# Minibinder design against cytokinin riboside 5'-monophosphate phosphoribohydrolase from Alphaproteobacteria

Target: MKISNVCVYCGSSNGNEPAYVEAGQEFGRILARSGVGLVYGGGGVGVMGAIARSVMAEGGRVTGIIPDFLSTKEVQLKEVTELIVTDSMHTRKWTMFERSDAFVALPGGVGTLEEVIEMMTWAQLGRHKCPIVFLNLNGFWDPLIALLDHMIKSGFARSNIRSIYSVVDKVGDILPRIEAAI

Starting binder: VKVVHGNVSPEEEAKARAKRRRFLQSIADILDDPDEDVDYEDAALAHYYFGGDPEVRAKALRKMAEIAAAQ

Computed backbone of the complex, before any changes:
């Protein structure tokens, strides 16, 4: 099966070290050079802006999806290949799901976490088989993985939740992991 | 959904709609499948996220009632 688009969840800030932005930039280059489109939240700042600009600088495709109530208040990256404005956050999440063959979480804050956990919840509820991959850059997601393990041990999550996501340590391993899971 | 700029082909729109329809049907089938391990929280979340679909809504509410009655 061919990967046409990958949805990326990531931080709207740069984080506390250059490695976060650099990983976004590197993944953007990889997506563009592989002919894979980026689907993302439409913002122009932080890691989010960095990956989108990196894809476009390499001639790749970027689809930004932003709800209309944020279109006048948030710094949008208007230069994206396709800009979709949705009437709600719910419609935005549907549109991101519908347009994507896989989902990738780069480092980010609680908004990034909310997005990737929701997609994992959708996988539990509907058994979608789109890969969900965490870039565990320098152990960034180790606390989340530990928390999920704790939830399983405590009887609040089923152990099959581990089959819903994959973890890679290096940006270059993201697309190969997606391809292996399809 | 409003496309401000860019080009969305009818084929891509049809693919997206088909993906949504298949996903919603899968949720409805799972809610109604006695072999699936569906607890109260699963049914409640399906209703919350996908209850805009009439079949999902009806099956999620029925599942929650069934589980509550068995308590």
């Amino acid at each position: 099966m061919k990967i046409s688009n990958v949805c990326v969840y990531c931080g709207s800030s740069n984080g506390n070290e250059p490695a976060y932005v650099e990983a976004g930039q590197e993944f953007g280059r990889i997506l563009a050079r592989s002919g894979v489109g980026l689907v993302y939240g439409g913002g122009g700042v932080g890691v989010m802006g960095a990956i989108a600009r990196s894809v476009m600088a390499e001639g790749g495709r970027v689809t930004g999806i932003i709800p209309d109530f944020l279109s006048t208040k948030e710094v949008q990256l208007k230069e994206v290949t396709e800009l979709i404005v949705t009437d709600s956050m719910h419609t935005r999440k549907w549109t991101m799901f519908e347009r994507s063959d896989a989902f990738v979480a780069l480092p980010g804050g609680v908004g990034t976490l909310e997005e990737v956990i929701e997609m994992m919840t959708w996988a539990q509820l509907g058994r979608h088989k789109c890969p969900i991959v965490f870039l565990n850059l320098n152990g960034f997601w180790d606390p989340l993985i530990a928390l999920l393990d704790h939830m399983i041990k405590s009887g609040f999550a089923r152990s099959n939740i581990r089959s819903i996501y994959s973890v890679v340590d290096k940006v270059g391993d993201i697309l190969p992991r997606i391809e292996a899971a399809i | 959904v409003k496309v401000v700029h860019g080009n969305v082909s009818p084929e891509e729109e049809a693919k997206a709609r088909a993906k949504r329809r298949r996903f919603l049907q899968s949720i409805a089938d799972i809610l109604d499948d006695p072999d699936e391990d569906v607890d109260y929280e699963d049914a409640a979340l399906a209703h919350y996220y996908f209850g805009g679909d009439p079949e999902v809504r009806a099956k999620a509410l029925r599942k929650m009632a069934e589980i509550a009655a068995a308590q």

All structures, and all gains, losses and ties in binding described here, were computed rather than measured.

## 1. Lys2→Leu and Asp37→Gln

Predicted binding after Lys2→Leu and Asp37→Gln remained comparable, and the starting design was retained. Position 2, on the binder's strand, kept its backbone hydrogen bond to target Val85, which needs no particular side chain. In the binder's loop, Gln37 gave up aspartate's salt bridge and backbone hydrogen bond to target Arg158, at no evident net cost.

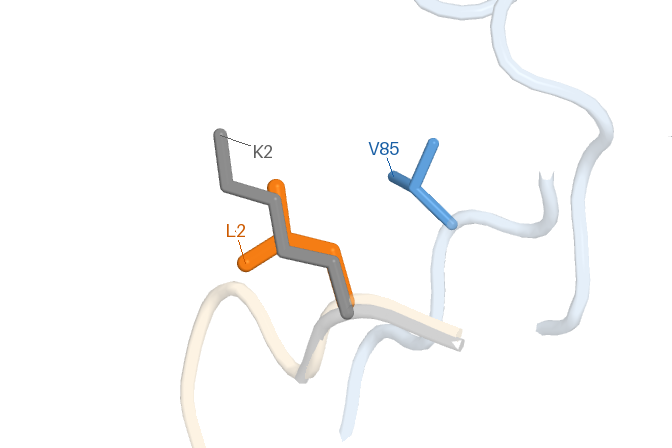
Lys2→Leu beside target Val85, with the old side chain gray, the new one orange and target residues blue. Only one of the repeated predictions is pictured each time, with dashes for its possible hydrogen bonds; only those that persist from model to model count as bonds in the text.

## 2. Val8→Phe

Val8→Phe was predicted to be beneficial and gave the best design so far. In the loop after the binder's strand, valine had touched target Arg99. The larger ring reached target Glu82 and Ile84, probably covering more of their strand's surface, while binder Glu13 gained a salt bridge to Arg99.

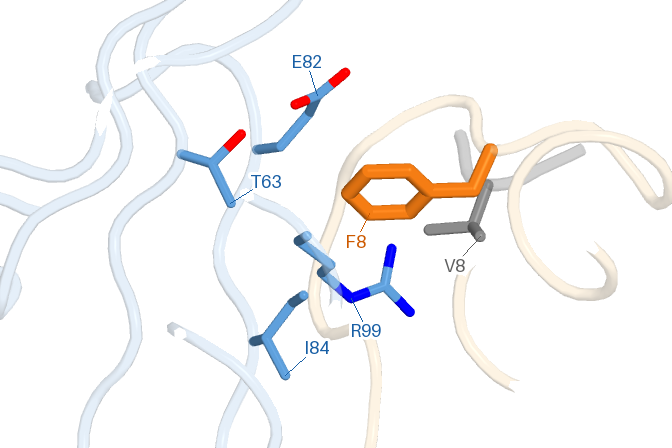
Val8→Phe with target Thr63, Glu82, Ile84 and Arg99.

## 3. Arg20→Met

Modelled engagement of the target waned sharply with Arg20→Met, which was dropped. From the binder's first helix, arginine had lain against target Trp94 and paired with Glu98. The variant could not be placed reliably, perhaps because methionine offers a long chain but no charge.

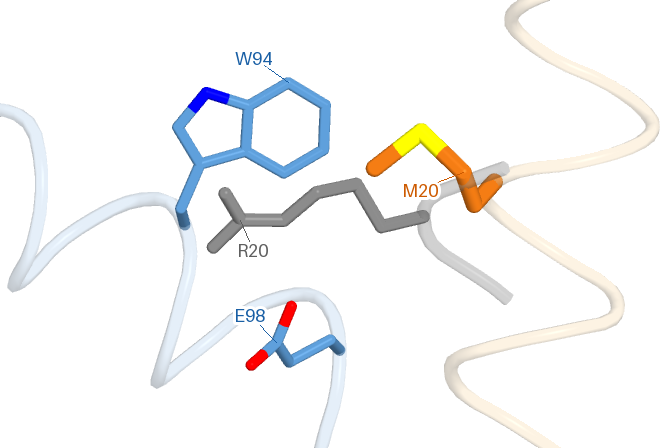
Arg20→Met, overlaid on the earlier pose, with target Trp94 and Glu98.

## 4. Asp37→Glu and Asp42→Arg

Together, Asp37→Glu and Asp42→Arg seemed to hurt predicted binding badly and were discarded. Both aspartates had formed salt bridges with target Arg158; Glu37 kept only a backbone hydrogen bond. Arg42, in the binder's second helix, bonded to the backbone of target Gln124 but brought positive charge close to Arg158. Repulsion may have contributed, though neither mutation was tested alone.

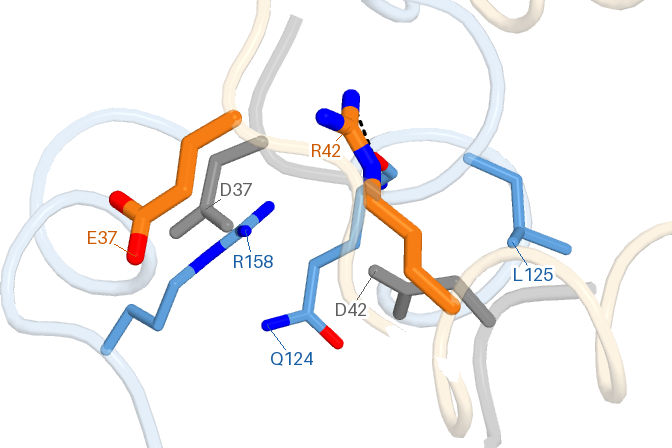
Asp37→Glu and Asp42→Arg with target Gln124, Leu125 and Arg158.

## 5. Asp37→Ala and Phe50→Tyr

Predicted binding after Asp37→Ala and Phe50→Tyr deteriorated greatly, and neither was kept. No dependable complex emerged. Alanine removed a charged partner of target Arg158, while tyrosine added a hydroxyl to a second-helix ring that had rested against target Trp94 and Trp122. The hydroxyl may have suited that nonpolar site poorly, but the effects could not be separated.

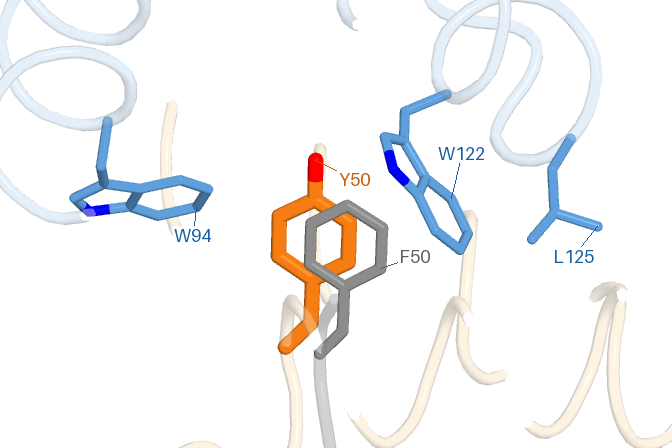
Phe50→Tyr with target Trp94, Trp122 and Leu125.

## 6. Asp42→Leu

Asp42→Leu was computed to be highly detrimental and was rejected. Leucine could not replace aspartate's salt bridge to target Arg158, and the binder's placement became uncertain, suggesting that this ion pair helped anchor the second helix.

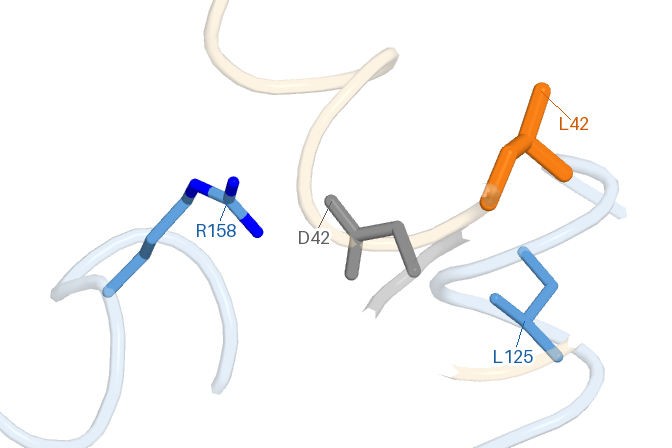
Asp42→Leu, overlaid on the earlier pose, with target Leu125 and Arg158.

## 7. Glu36→Leu

Predicted engagement by the Glu36→Leu variant weakened, so the loop kept its glutamate. Leucine still touched target Arg127 but lost the salt bridge, and binder Asp37 lost its bonds to target Arg158. New contacts elsewhere, including binder Tyr49 with target Thr121, apparently did not compensate.

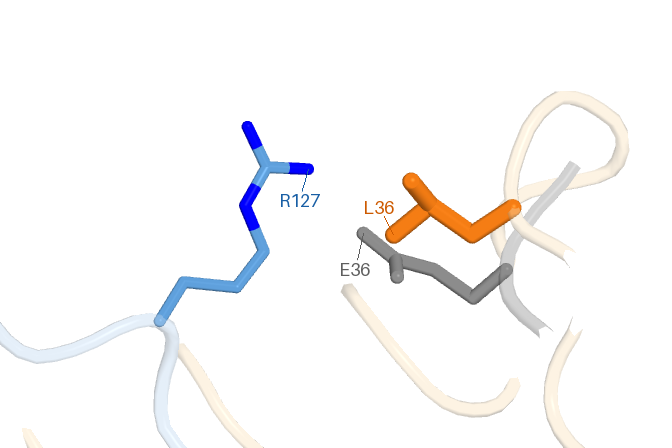
Glu36→Leu with target Arg127.

## 8. His5→Gln

His5→Gln seemed to help predicted binding and joined Phe8 in the best design so far. On the binder's strand, glutamine preserved the backbone pairing with target Leu83 and the hydrogen bond to the backbone of Val80. It lost contact with Glu82 but restored a bond to the backbone of Lys78 that had disappeared in design 2. Its flexible amide may have fitted this target loop better than a ring.

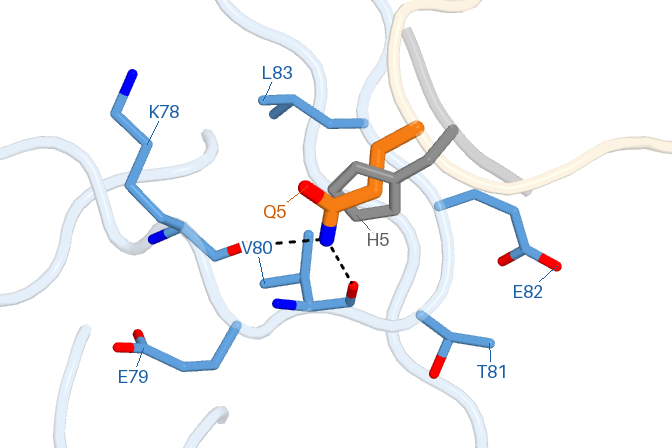
His5→Gln with the target stretch from Lys78 to Leu83.

## 9. Phe23→His and Ile30→Tyr

Modelled binding after Phe23→His and Ile30→Tyr, both in the first helix, fell steeply, and the pair was dropped. The smaller, more polar His23 still met target Trp94, Phe97 and Trp122 but no longer Gly126 or His128. Tyr30 stayed against target Arg127 and hydrogen-bonded to Arg158, but left Gly126. Binder Phe8 also lost target Glu82 and Ile84. Either mutation could have disturbed the fit.

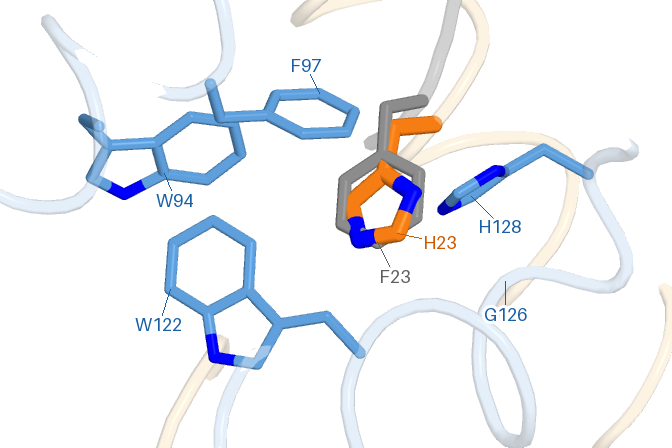
Phe23→His with target Trp94, Phe97, Trp122, Gly126 and His128.

## 10. Glu13→Trp

Glu13→Trp was predicted to be very harmful and was not kept. Glutamate, early in the first helix, had paired with target Arg99. The variant had no trustworthy binding position, possibly reflecting both the lost charge and the added bulk.

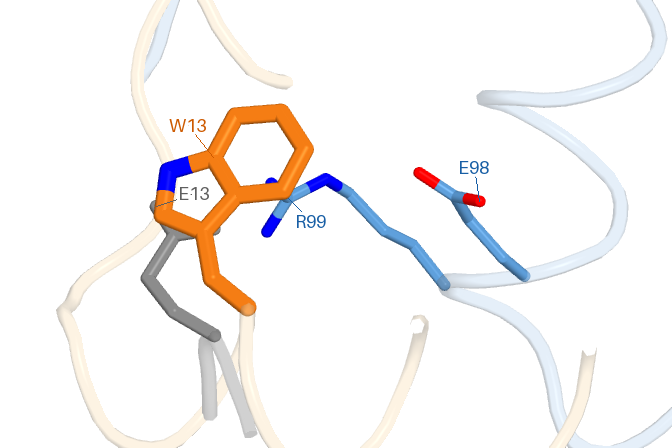
Glu13→Trp, overlaid on the earlier pose, with target Glu98 and Arg99.

## 11. Phe8→Gln

Computed engagement by the Phe8→Gln variant waned, so phenylalanine stayed. The ring had by then spanned target Glu82, Ile84 and Arg99; glutamine reached only Arg99, albeit with a hydrogen bond. Salt bridges from binder Glu12, Glu13 and Lys15 to target Arg61, Arg99 and Asp101, respectively, also vanished. The ring may have helped position the start of the helix.

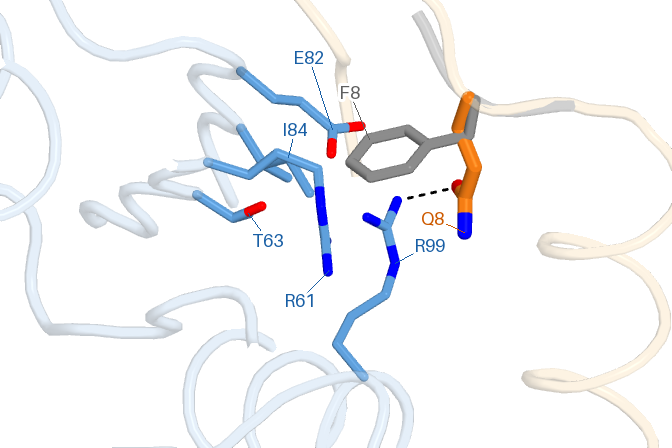
Phe8→Gln with target Arg61, Glu82, Ile84 and Arg99.

## 12. Phe8→Trp and Glu13→Lys

Phe8→Trp with Glu13→Lys appeared to hurt predicted binding, and both were set aside. Tryptophan contacted only target Arg99, so a larger ring did not cover more of the site. Lysine reversed the charge that had paired with Arg99 and found no lasting partner. Binder Glu12 and Lys15 again lost their salt bridges, though each mutation's share was unclear.

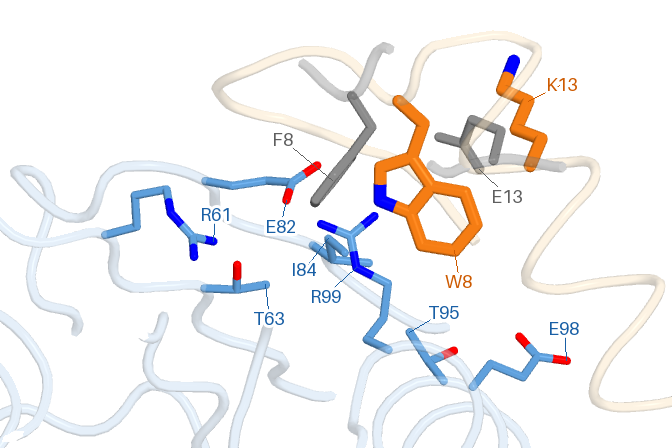
Phe8→Trp and Glu13→Lys with target Arg61, Glu82, Ile84 and Arg99.

## 13. Ala16→Gln

Predicted binding after Ala16→Gln deteriorated severely, and alanine was retained. This first-helix residue had sat against target Glu98. Glutamine also reached Arg99, but binder Val4, Phe8 and Glu12 lost contacts with target Leu83, Glu82 and Arg61, respectively. The longer side chain probably nudged the binder out of place.

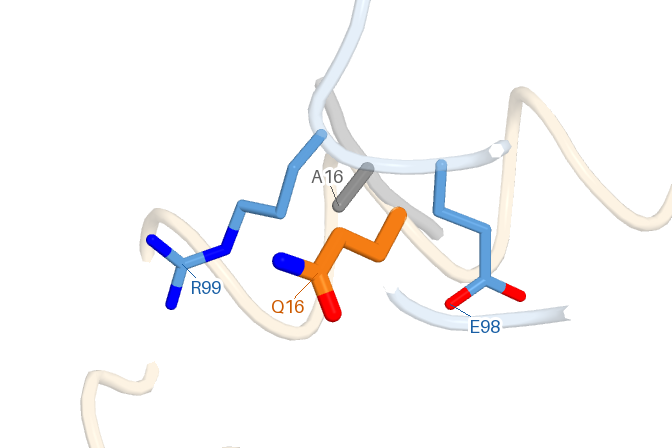
Ala16→Gln with target Glu98 and Arg99.

## 14. Ile30→Ser

Ile30→Ser was strongly detrimental in the prediction and was discarded. Isoleucine had covered target Gly126 and Arg127, whereas the small, polar serine only grazed Leu125 and Arg127. Binder Asp37 also lost its salt bridge to target Arg158, suggesting that nonpolar bulk here supported the neighboring loop.

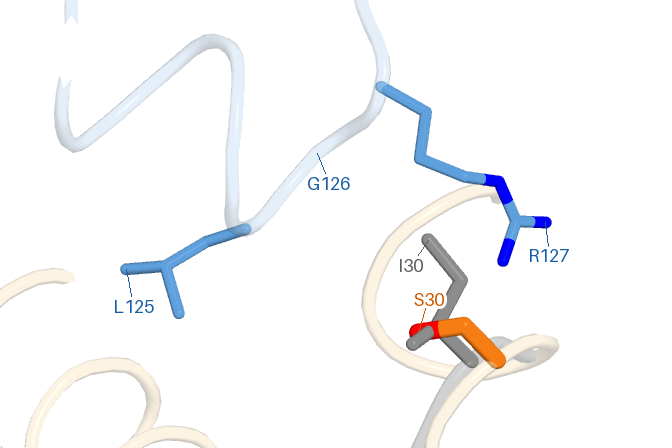
Ile30→Ser with target Leu125, Gly126 and Arg127.

## 15. Asp42→Glu

Modelled engagement by the Asp42→Glu variant dropped sharply, so aspartate stayed. It had touched target Leu125 and paired with Arg158; the longer glutamate paired with Arg127 instead, and binder Phe23 lost target Gly126. Together with the leucine result, this suggested that both charge and reach mattered.

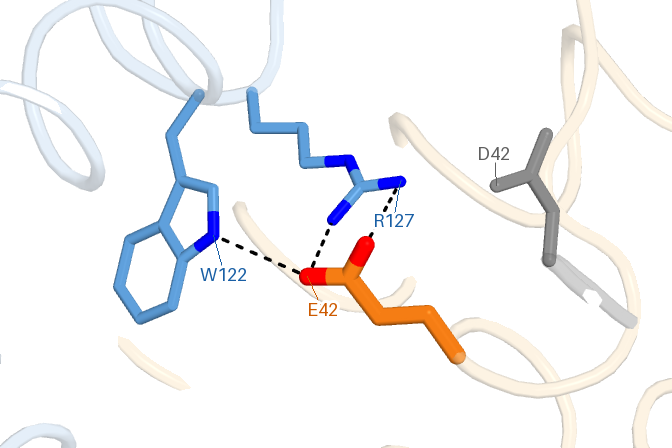
Asp42→Glu with target Trp122 and Arg127, the old binder overlaid on the new pose.

## 16. Phe23→Tyr and Ile27→Val

Phe23→Tyr with Ile27→Val seemed to help predicted binding, and both entered the best design so far. Tyrosine kept the ring's contacts with target Trp94, Phe97, Trp122, Gly126 and His128 and added a hydrogen bond to the backbone of Trp122. One helical turn along, the smaller Val27 loosened its contact with target Leu125 and Gly126, while binder Tyr49 and Phe50 gained contact with Leu125. The new bond, the repacking or both may have been responsible.

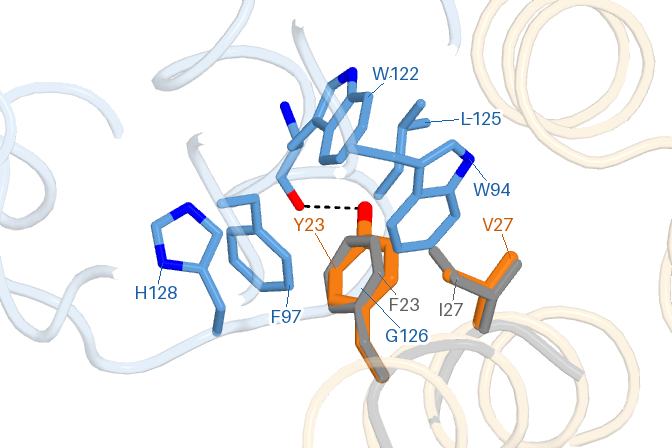
Phe23→Tyr and Ile27→Val with target Trp94, Phe97, Trp122, Leu125, Gly126 and His128.

## 17. Phe8→Leu and Glu12→Gln

Predicted binding after Phe8→Leu and Glu12→Gln deteriorated, and neither was adopted. Leucine lost target Ile84 and merely brushed Glu82 and Arg99. In the first helix, neutral Gln12 gave up the salt bridge to target Arg61, and binder Glu13 lost its own to Arg99. Both looser packing and lost charge were plausible causes.

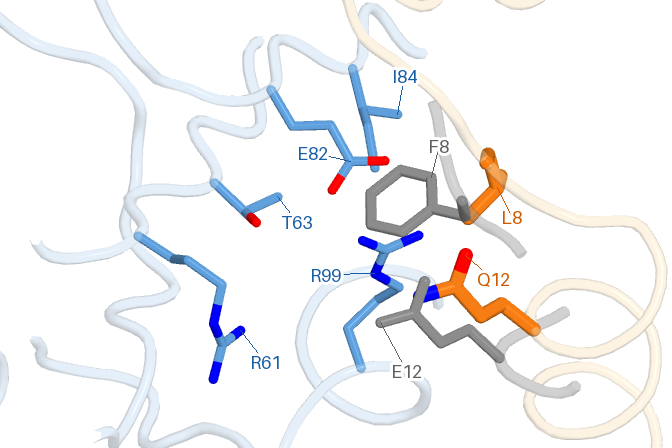
Phe8→Leu and Glu12→Gln with target Arg61, Glu82, Ile84 and Arg99.

## What this target wants from a binder

Design 16 was the best overall, carrying His5→Gln, Val8→Phe, Phe23→Tyr and Ile27→Val. It was predicted to bind far better than the starting design, with a confidently modelled interface.

Final binder: VKVVQGNFSPEEEAKARAKRRRYLQSVADILDDPDEDVDYEDAALAHYYFGGDPEVRAKALRKMAEIAAAQ

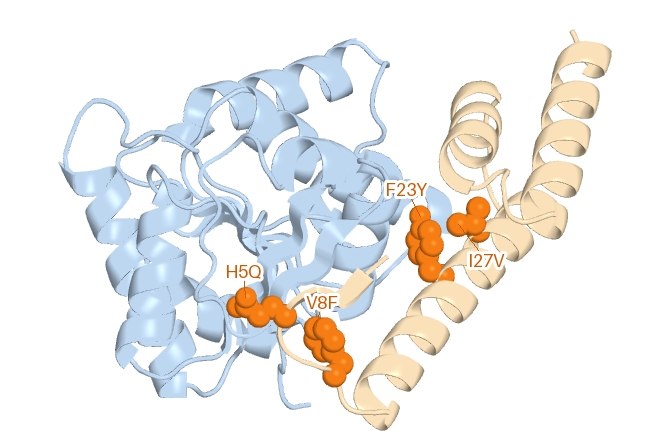
The final complex, with the target pale blue, the binder pale orange and the mutated side chains as orange spheres.

The predictions favored a binder strand paired with target Leu83 and Val85, a glutamine at position 5 bonding to the adjacent target loop, and a phenylalanine at 8 spanning target Glu82, Ile84 and Arg99. At the center, binder Tyr23, Leu24 and Phe50 gathered around target Trp94, with both rings also meeting Trp122. Tyr23 was favored alongside Val27, as was nonpolar Ile30 against target Gly126 and Arg127.

Around this core, the predictions favored complementary charges: binder Glu12 with target Arg61, Glu13 with Arg99, Arg20 with Glu98, Glu36 with Arg127, and Asp42 with Arg158. Asp37 appeared more negotiable, though it was never changed alone.

The changes to avoid, by these predictions, were extra bulk at binder position 16, a small polar residue at 30, uncharged replacements at 13, 20 or 36, and any of the tested substitutes for Asp42, even glutamate.